# Mutating a minibinder against asparaginyl-tRNA synthetase

The target sequence came from a gammaproteobacterial asparaginyl-tRNA synthetase: MSVVPVADVLQGRVAVDSEVTVRGWVRTRRDSKAGFSFLAVYDGSCFDPVQAVINNSLPNYNQEVLRLTTGCSVIVTGKVVLLRVRVKALRSRRPAWK

The starting design was a 91-residue minibinder: SGLEIFFAILEGDLEKLKKELRKESDEMIIDALRDAVEHAFEDMSREEKKKFLKILRRMAEEVNKGNYSEKIKKGFREGLKEAERKYRELQ

The predicted pose of the binder on its target:
């Protein structure tokens, strides 16, 4: 397990099926009616965010994931699949407004 | 789950798709298919999109021949038509 920049995931620099951690901020969240969410996470390493894909079976999905908004900081851990992170674990904090 | 259907379609994994289709509701299947088509056309090159269309056509044919509801069969046919339309618009 290692912390990697978003750019490394998007450029295919991460080994196939490896587990990674990405730290950053939420740009957008889209909820699929098929029971999962797409969380766009950016960290300033490049222009584009990485898509973190989160199944609704994730612990605290309703209480944490569905409450994520733009600017929330997140730490997502999961496997890289098709330049996306299939999330196994997520932690978040509200935006720093102070 | 819908997420497994989504990835099966994007990956072109027909056996995984068939396995998941037996486990899920018609609505979830159609929603996951819509998501997969949208994401393919956001991220893939022209050549990858062409390959994806061939895969999706085969999946629609297999679904049409299989023991699935008419709603699912129609969903795949319409998803294929939408993907073909998106591909033509790139011309």
């Amino acid at each position: 397990m290692s912390v990697v920049p978003v750019a490394d995931v998007l450029q295919g620099r991460v080994a196939v099926d490896s587990e990674v951690t990405v730290r950053g901020w939420v740009r957008t969240r889209r909820d699929s009616k098929a029971g999962f969410s797409f969380l766009a996470v950016y960290d300033g390493s490049c222009f584009d965010p990485v898509q973190a894909v989160i199944n609704n079976s994730l612990p605290n999905y309703n209480q944490e994931v569905l409450r994520l908004t733009t600017g929330c900081s997140v730490i997502v851990t999961g496997k890289v699949v098709l330049l996306r992170v299939r999330v196994k674990a997520l932690r978040s904090r509200r935006p720093a407004w102070k | 789950s819908g997420l497994e259907i989504f990835f099966a379609i994007l990956e072109g994994d027909l056996e995984k798709l068939k396995k998941e289709l037996r486990k899920e509701s018609d609505e979830m299947i159609i929603d996951a298919l819509r998501d997969a088509v949208e994401h393919a056309f956001e991220d893939m090159s022209r050549e990858e999109k062409k390959k994806f269309l061939k895969i999706l056509r085969r999946m629609a044919e297999e679904v049409n021949k299989g023991n699935y509801s008419e709603k699912i069969k129609k969903g795949f046919r319409e998803g294929l038509k939408e993907a073909e339309r998106k591909y033509r618009e790139l011309q």

The site lay mostly on target strands, where Phe36, Phe38, Val53 and Val81 offered a hydrophobic surface alongside the basic Arg30, Arg84 and Arg86. Target loops added Lys33, Ala34, Asp48, Leu82 and Leu83. The binder presented Leu3, Phe6, Phe7 and Leu10 from helix 1 and a largely acidic face from helix 3.

All structures and binding effects were computed, not measured. Each variant was built on the best design so far, the incumbent, and compared with it.

## Met28Glu

Met28Glu, in helix 3, left predicted binding essentially unchanged. The methionine had rested on target Ala34, which the glutamate only grazed, suggesting that this contact was worth little. The starting design remained the incumbent.

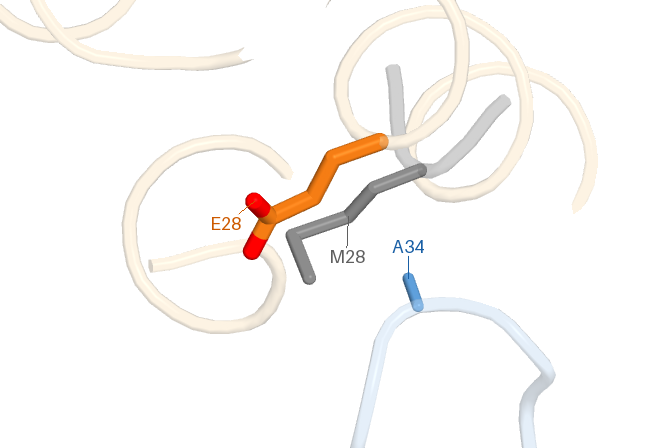
Met28Glu beside target Ala34, with the old side chain in gray, the new one in orange and target residues in blue. Throughout, dashed lines are the polar contacts of just the one model drawn; the description keeps to bonds found in a majority of the models.

## Leu3Ile

Leu3Ile strengthened predicted binding and was carried forward. Both isomers lay against target Phe36, Val53 and Asn55, while binder Asp43 lost its salt bridge to target Arg84. The β-branched shape may have fitted the strand surface better, but the contacts alone did not explain the gain.

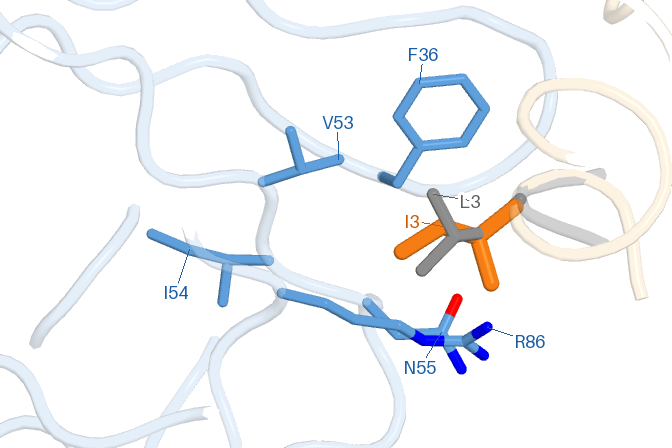
Leu3Ile with target Phe36, Val53, Ile54, Asn55 and Arg86.

## Glu4Asp + Phe7Tyr

With Glu4Asp + Phe7Tyr in helix 1, predicted binding was weaker. Aspartate kept the salt bridge to target Arg86, and tyrosine kept the ring's contacts with target Val53, Val81 and Arg86. A shorter acid or a hydroxyl near valines could each have carried a cost, and the pair could not be disentangled.

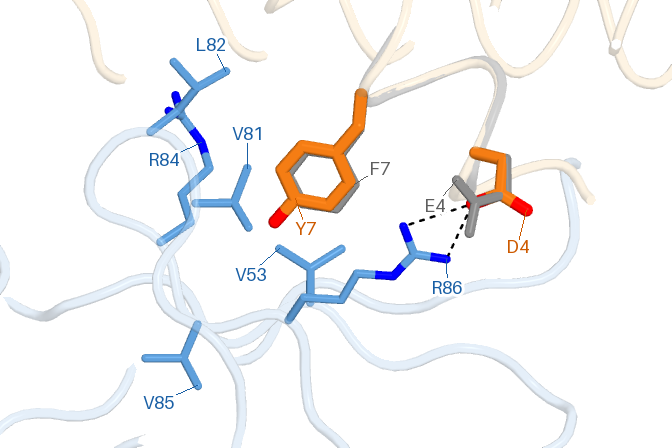
Glu4Asp + Phe7Tyr with target Val53, Val81, Arg86 and their neighbors.

## Phe6Ile

Phe6Ile weakened predicted binding. The phenylalanine had spanned target Phe36 and Phe38, whereas isoleucine reached only Phe36. A new backbone hydrogen bond between binder Gly2 and target Ala34 apparently did not make up for the broken aromatic cluster.

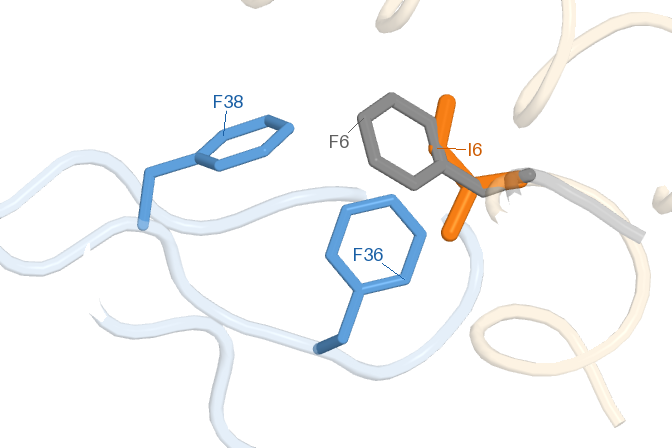
Phe6Ile opposite target Phe36 and Phe38.

## Ile3Asn + Phe6Tyr

Predicted binding was far weaker for Ile3Asn + Phe6Tyr. Asparagine hydrogen-bonded to target Asn55 but let go of Val53. Tyrosine kept the aromatic contacts, reached target Val53 and hydrogen-bonded to target Arg84. Burying polar groups probably cost more in desolvation than the new bonds repaid, though neither mutation could be blamed separately.

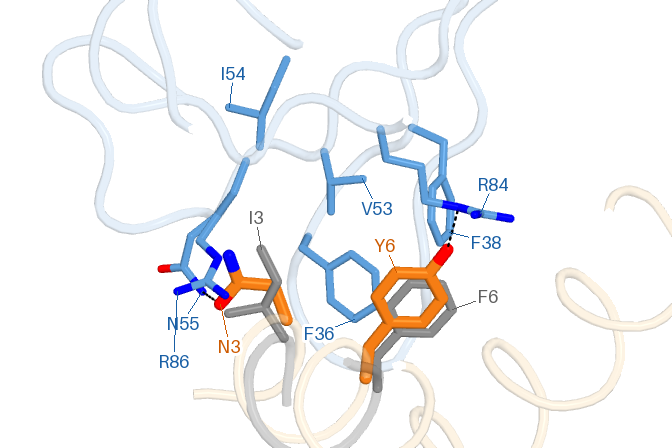
Ile3Asn + Phe6Tyr among target residues including Phe36, Phe38, Val53, Asn55 and Arg84.

## Leu10Glu + Ile29Thr

Leu10Glu + Ile29Thr gave weaker predicted binding. Binder position 10 traded hydrophobic contact with target Leu82 for a salt bridge to target Arg84. Position 29, in helix 3, made no lasting target contact in either form. The trade may have been poor, or threonine may have unsettled the binder's own fold.

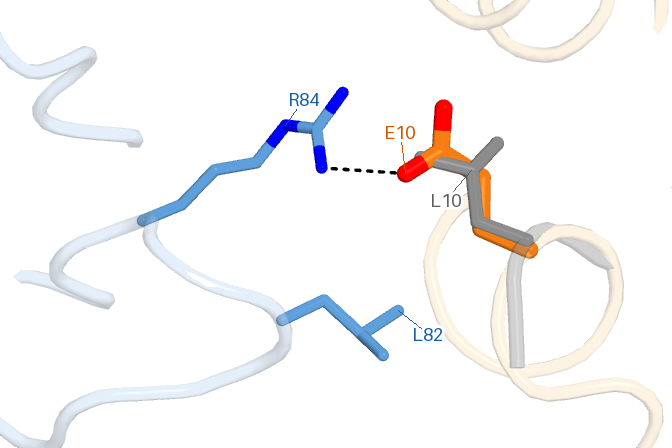
Leu10Glu near target Leu82 and Arg84.

## Phe7Arg

Phe7Arg made predicted binding far weaker. The complex could no longer be modelled reliably, so no new contacts could be assigned. The ring had covered target Val53, Val81 and Arg86, and a cation would plausibly suit neither the valines nor the arginine.

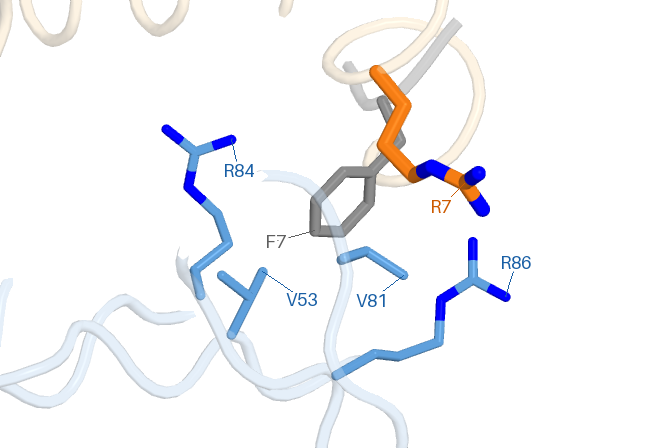
Phe7Arg with target Val53, Val81, Arg84 and Arg86.

## Glu38Tyr + Met44Lys

Glu38Tyr + Met44Lys gave stronger predicted binding and became the incumbent. In helix 3, Glu38 had by then no persistent partner, while tyrosine lay against target Arg30. In the following loop, Met44 had only brushed target Arg84, and lysine put a like charge near it. Binder His39 also gained a backbone hydrogen bond to that arginine. These mixed changes did not reveal which mutation helped.

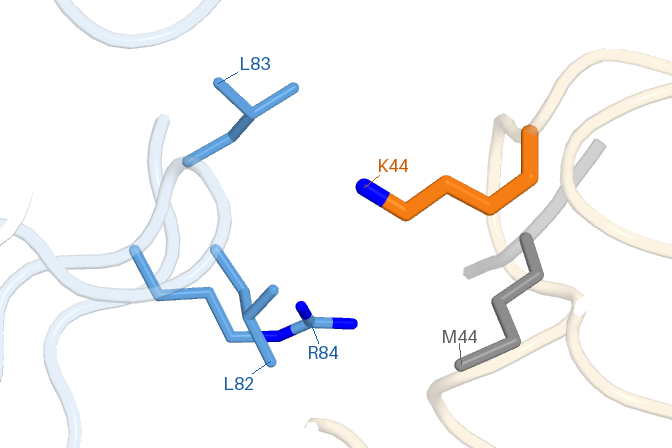
Met44Lys near target Leu82, Leu83 and Arg84.

## Leu10Phe + Lys44Leu

For Leu10Phe + Lys44Leu, predicted binding was much weaker. Phenylalanine pressed on target Leu82 and Arg84, which Leu10 had only skimmed in this incumbent, and Leu44 removed the like charge near Arg84. Binder Asp43 regained its salt bridge to that arginine, but binder His39 lost its backbone bond. Mostly favorable-looking contacts thus left the size of the loss unexplained.

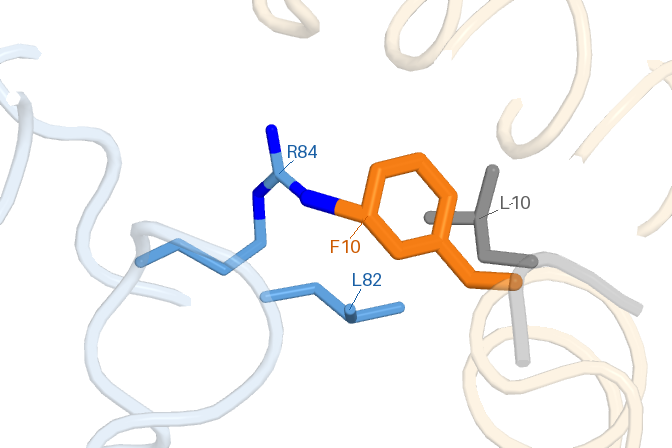
Leu10Phe beside target Leu82 and Arg84.

## Asp31Leu

Asp31Leu, in helix 3, sharply weakened predicted binding and left no trustworthy bound model. The aspartate had sat against target Lys33 and Ala34. An acid probably suited this lysine-bearing loop better than a hydrophobe did, although no salt bridge had been seen.

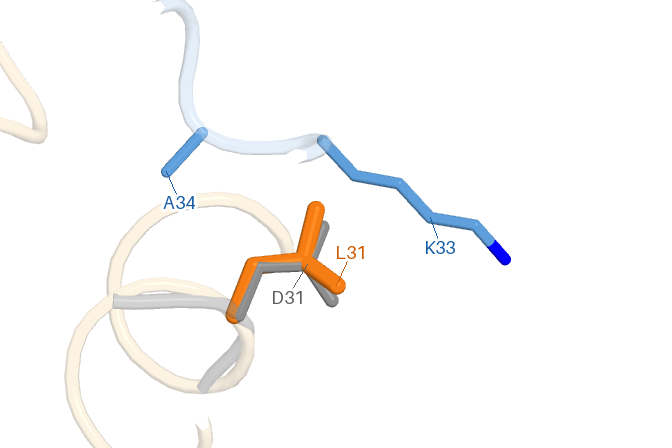
Asp31Leu, overlaid on the earlier design's pose, with target Lys33 and Ala34.

## Gly2Trp

Predicted binding became far weaker with Gly2Trp. The glycine, just ahead of helix 1, had made glancing contact with target Ala34 and Phe36. The variant could not be placed with confidence, perhaps because an indole had no room so near the target loop.

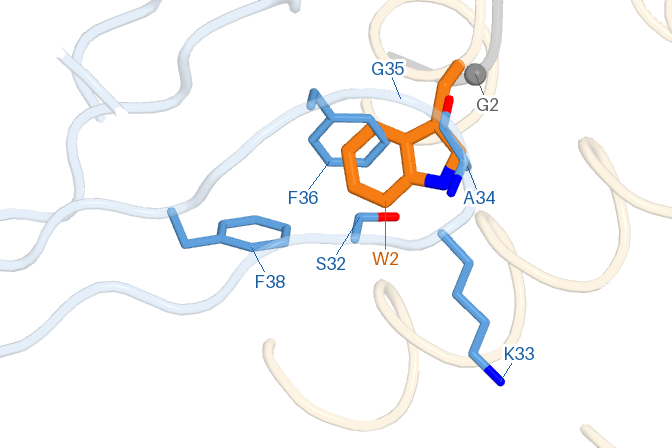
Gly2Trp, overlaid on the earlier design's pose, with target Ser32 through Phe36 and Phe38.

## Tyr38Glu

The reversion Tyr38Glu made no appreciable difference to predicted binding, so tyrosine stayed. Glutamate formed a salt bridge with target Arg30 in place of the ring contact. Since tyrosine was dispensable, the earlier gain probably came from Met44Lys.

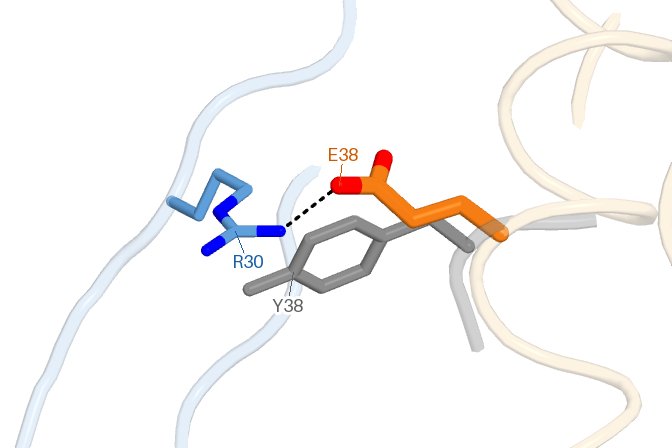
Tyr38Glu beside target Arg30.

## Ile3Val

Ile3Val led to weaker predicted binding. Valine held on to target Phe36 and Asn55 but lost Val53 and Arg86, which isoleucine touched in this incumbent. Branching alone therefore seemed insufficient, and the extra carbon's reach probably mattered too.

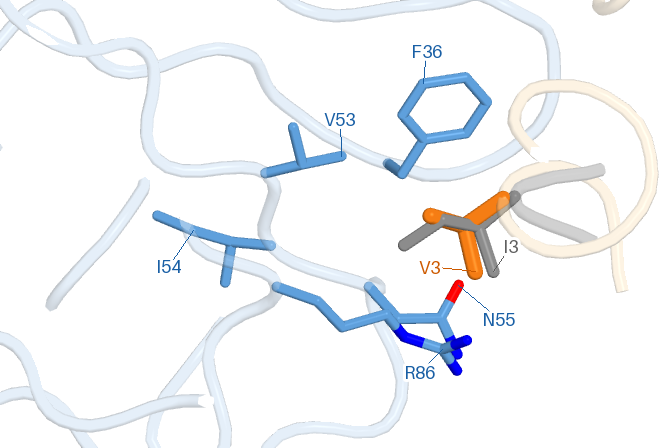
Ile3Val with target Phe36, Val53, Ile54, Asn55 and Arg86.

## Tyr38Arg

Predicted binding held about level with Tyr38Arg, and the incumbent stood. Arginine lay along target Arg30 as tyrosine had, despite the like charge. With an acid, a base and an aromatic all comparable, this position appeared permissive.

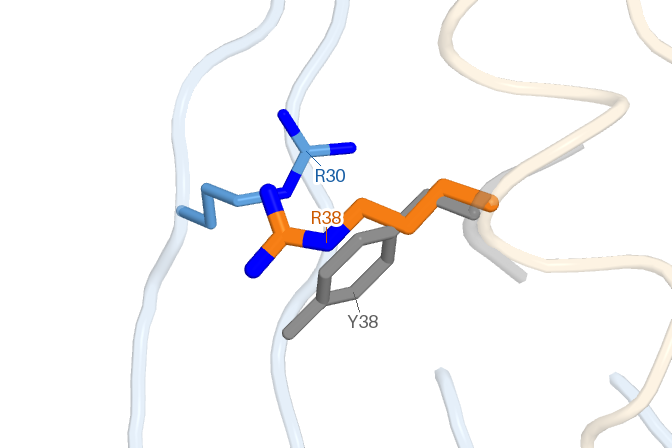
Tyr38Arg next to target Arg30.

## Glu48Leu

Glu48Leu, in helix 4, made predicted binding stronger and was kept. The glutamate had no stable target contact, and leucine merely brushed target Leu83. Elsewhere, binder Leu10 settled against target Arg84, binder Glu11 met target Val81, and binder Asp43 recovered its salt bridge to Arg84. Binder Asp43 and Lys44 also escaped their like-charge pairings with target Asp48 and Arg84, respectively. The benefit was probably indirect, through a better-arranged loop.

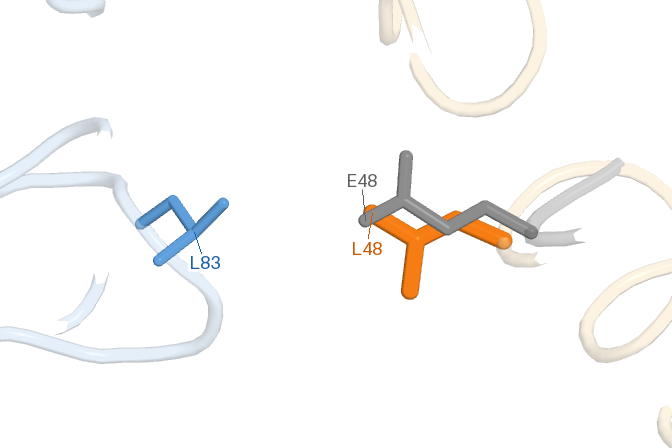
Glu48Leu near target Leu83.

## Ile3Met + Ala32Tyr

Ile3Met + Ala32Tyr greatly weakened predicted binding. Methionine retained isoleucine's partners and added target Ile54. Tyrosine, in helix 3, leaned on target Ala34, which alanine had scarcely reached, while binder Met28 and Asp31 lost their hold on that loop. The ring may have wedged the helix away, but a cost from methionine could not be excluded.

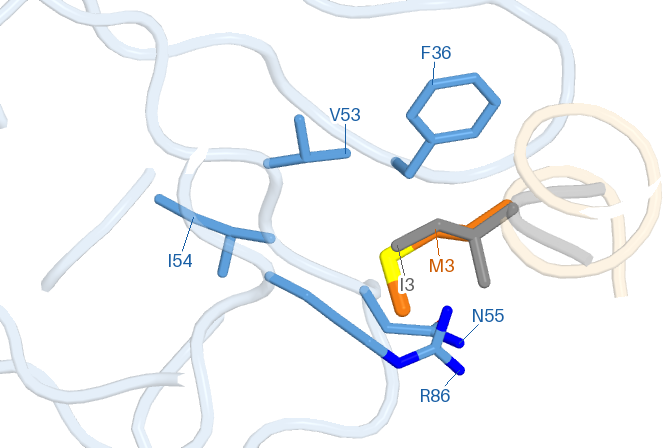
Ile3Met with target Phe36, Val53, Ile54, Asn55 and Arg86.

## Lys44Leu

With Lys44Leu alone, predicted binding was far weaker. In this incumbent the lysine formed a salt bridge with target Asp48, whereas leucine found no steady partner. Losing the charge was the likely cause, and it may also have hurt Leu10Phe + Lys44Leu, although that bridge had not been seen then.

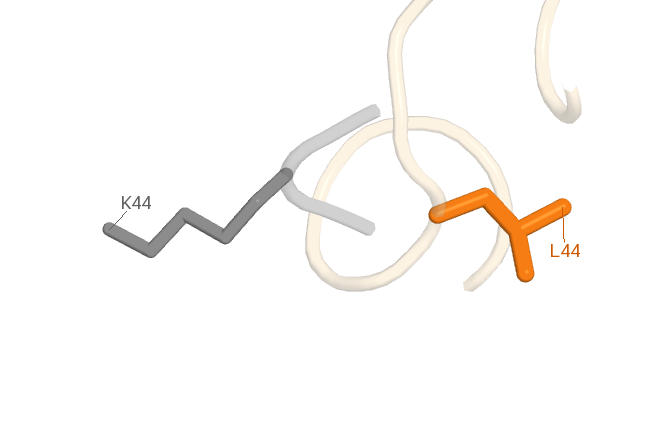
Lys44Leu, with the old binder overlaid on the new pose and no target residue near enough to draw.

## The final design

The best design carried Leu3Ile + Glu38Tyr + Met44Lys + Glu48Leu. Its predicted binding was far stronger than the starting design's, and its interface was modelled with confidence.

Its sequence was: SGIEIFFAILEGDLEKLKKELRKESDEMIIDALRDAVYHAFEDKSRELKKKFLKILRRMAEEVNKGNYSEKIKKGFREGLKEAERKYRELQ

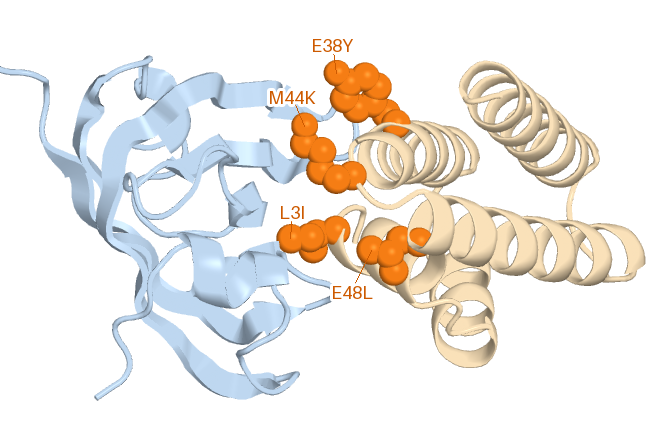
The final complex, with the target in pale blue, the binder in pale orange and the mutated side chains as orange spheres.

## What this target wants from a binder

The predictions favored a closely fitted hydrophobic face on helix 1. Binder Ile3 covered target Phe36, Val53 and Asn55 and outdid both leucine and valine. Binder Phe6 spanned target Phe36 and Phe38, while binder Phe7 lay on target Val53, Val81 and Arg86, with binder Glu4 pairing with that arginine. Every variant that made position 3, 6, 7 or 10 more polar had weaker predicted binding, even with new hydrogen bonds or salt bridges, although most carried a second mutation.

Near target Lys33 and Ala34, the models favored keeping binder Gly2 and Asp31, and possibly a small residue at position 32. Bulky hydrophobic side chains there were best avoided. Binder position 28 tolerated glutamate, and position 38 accepted either charge or a ring.

After helix 3, the predictions favored complementary charges, with binder Asp43 facing target Arg84 and, above all, binder Lys44 facing target Asp48. Leucine was costly at binder position 44, yet preferable to glutamate at position 48, where it hardly met the target.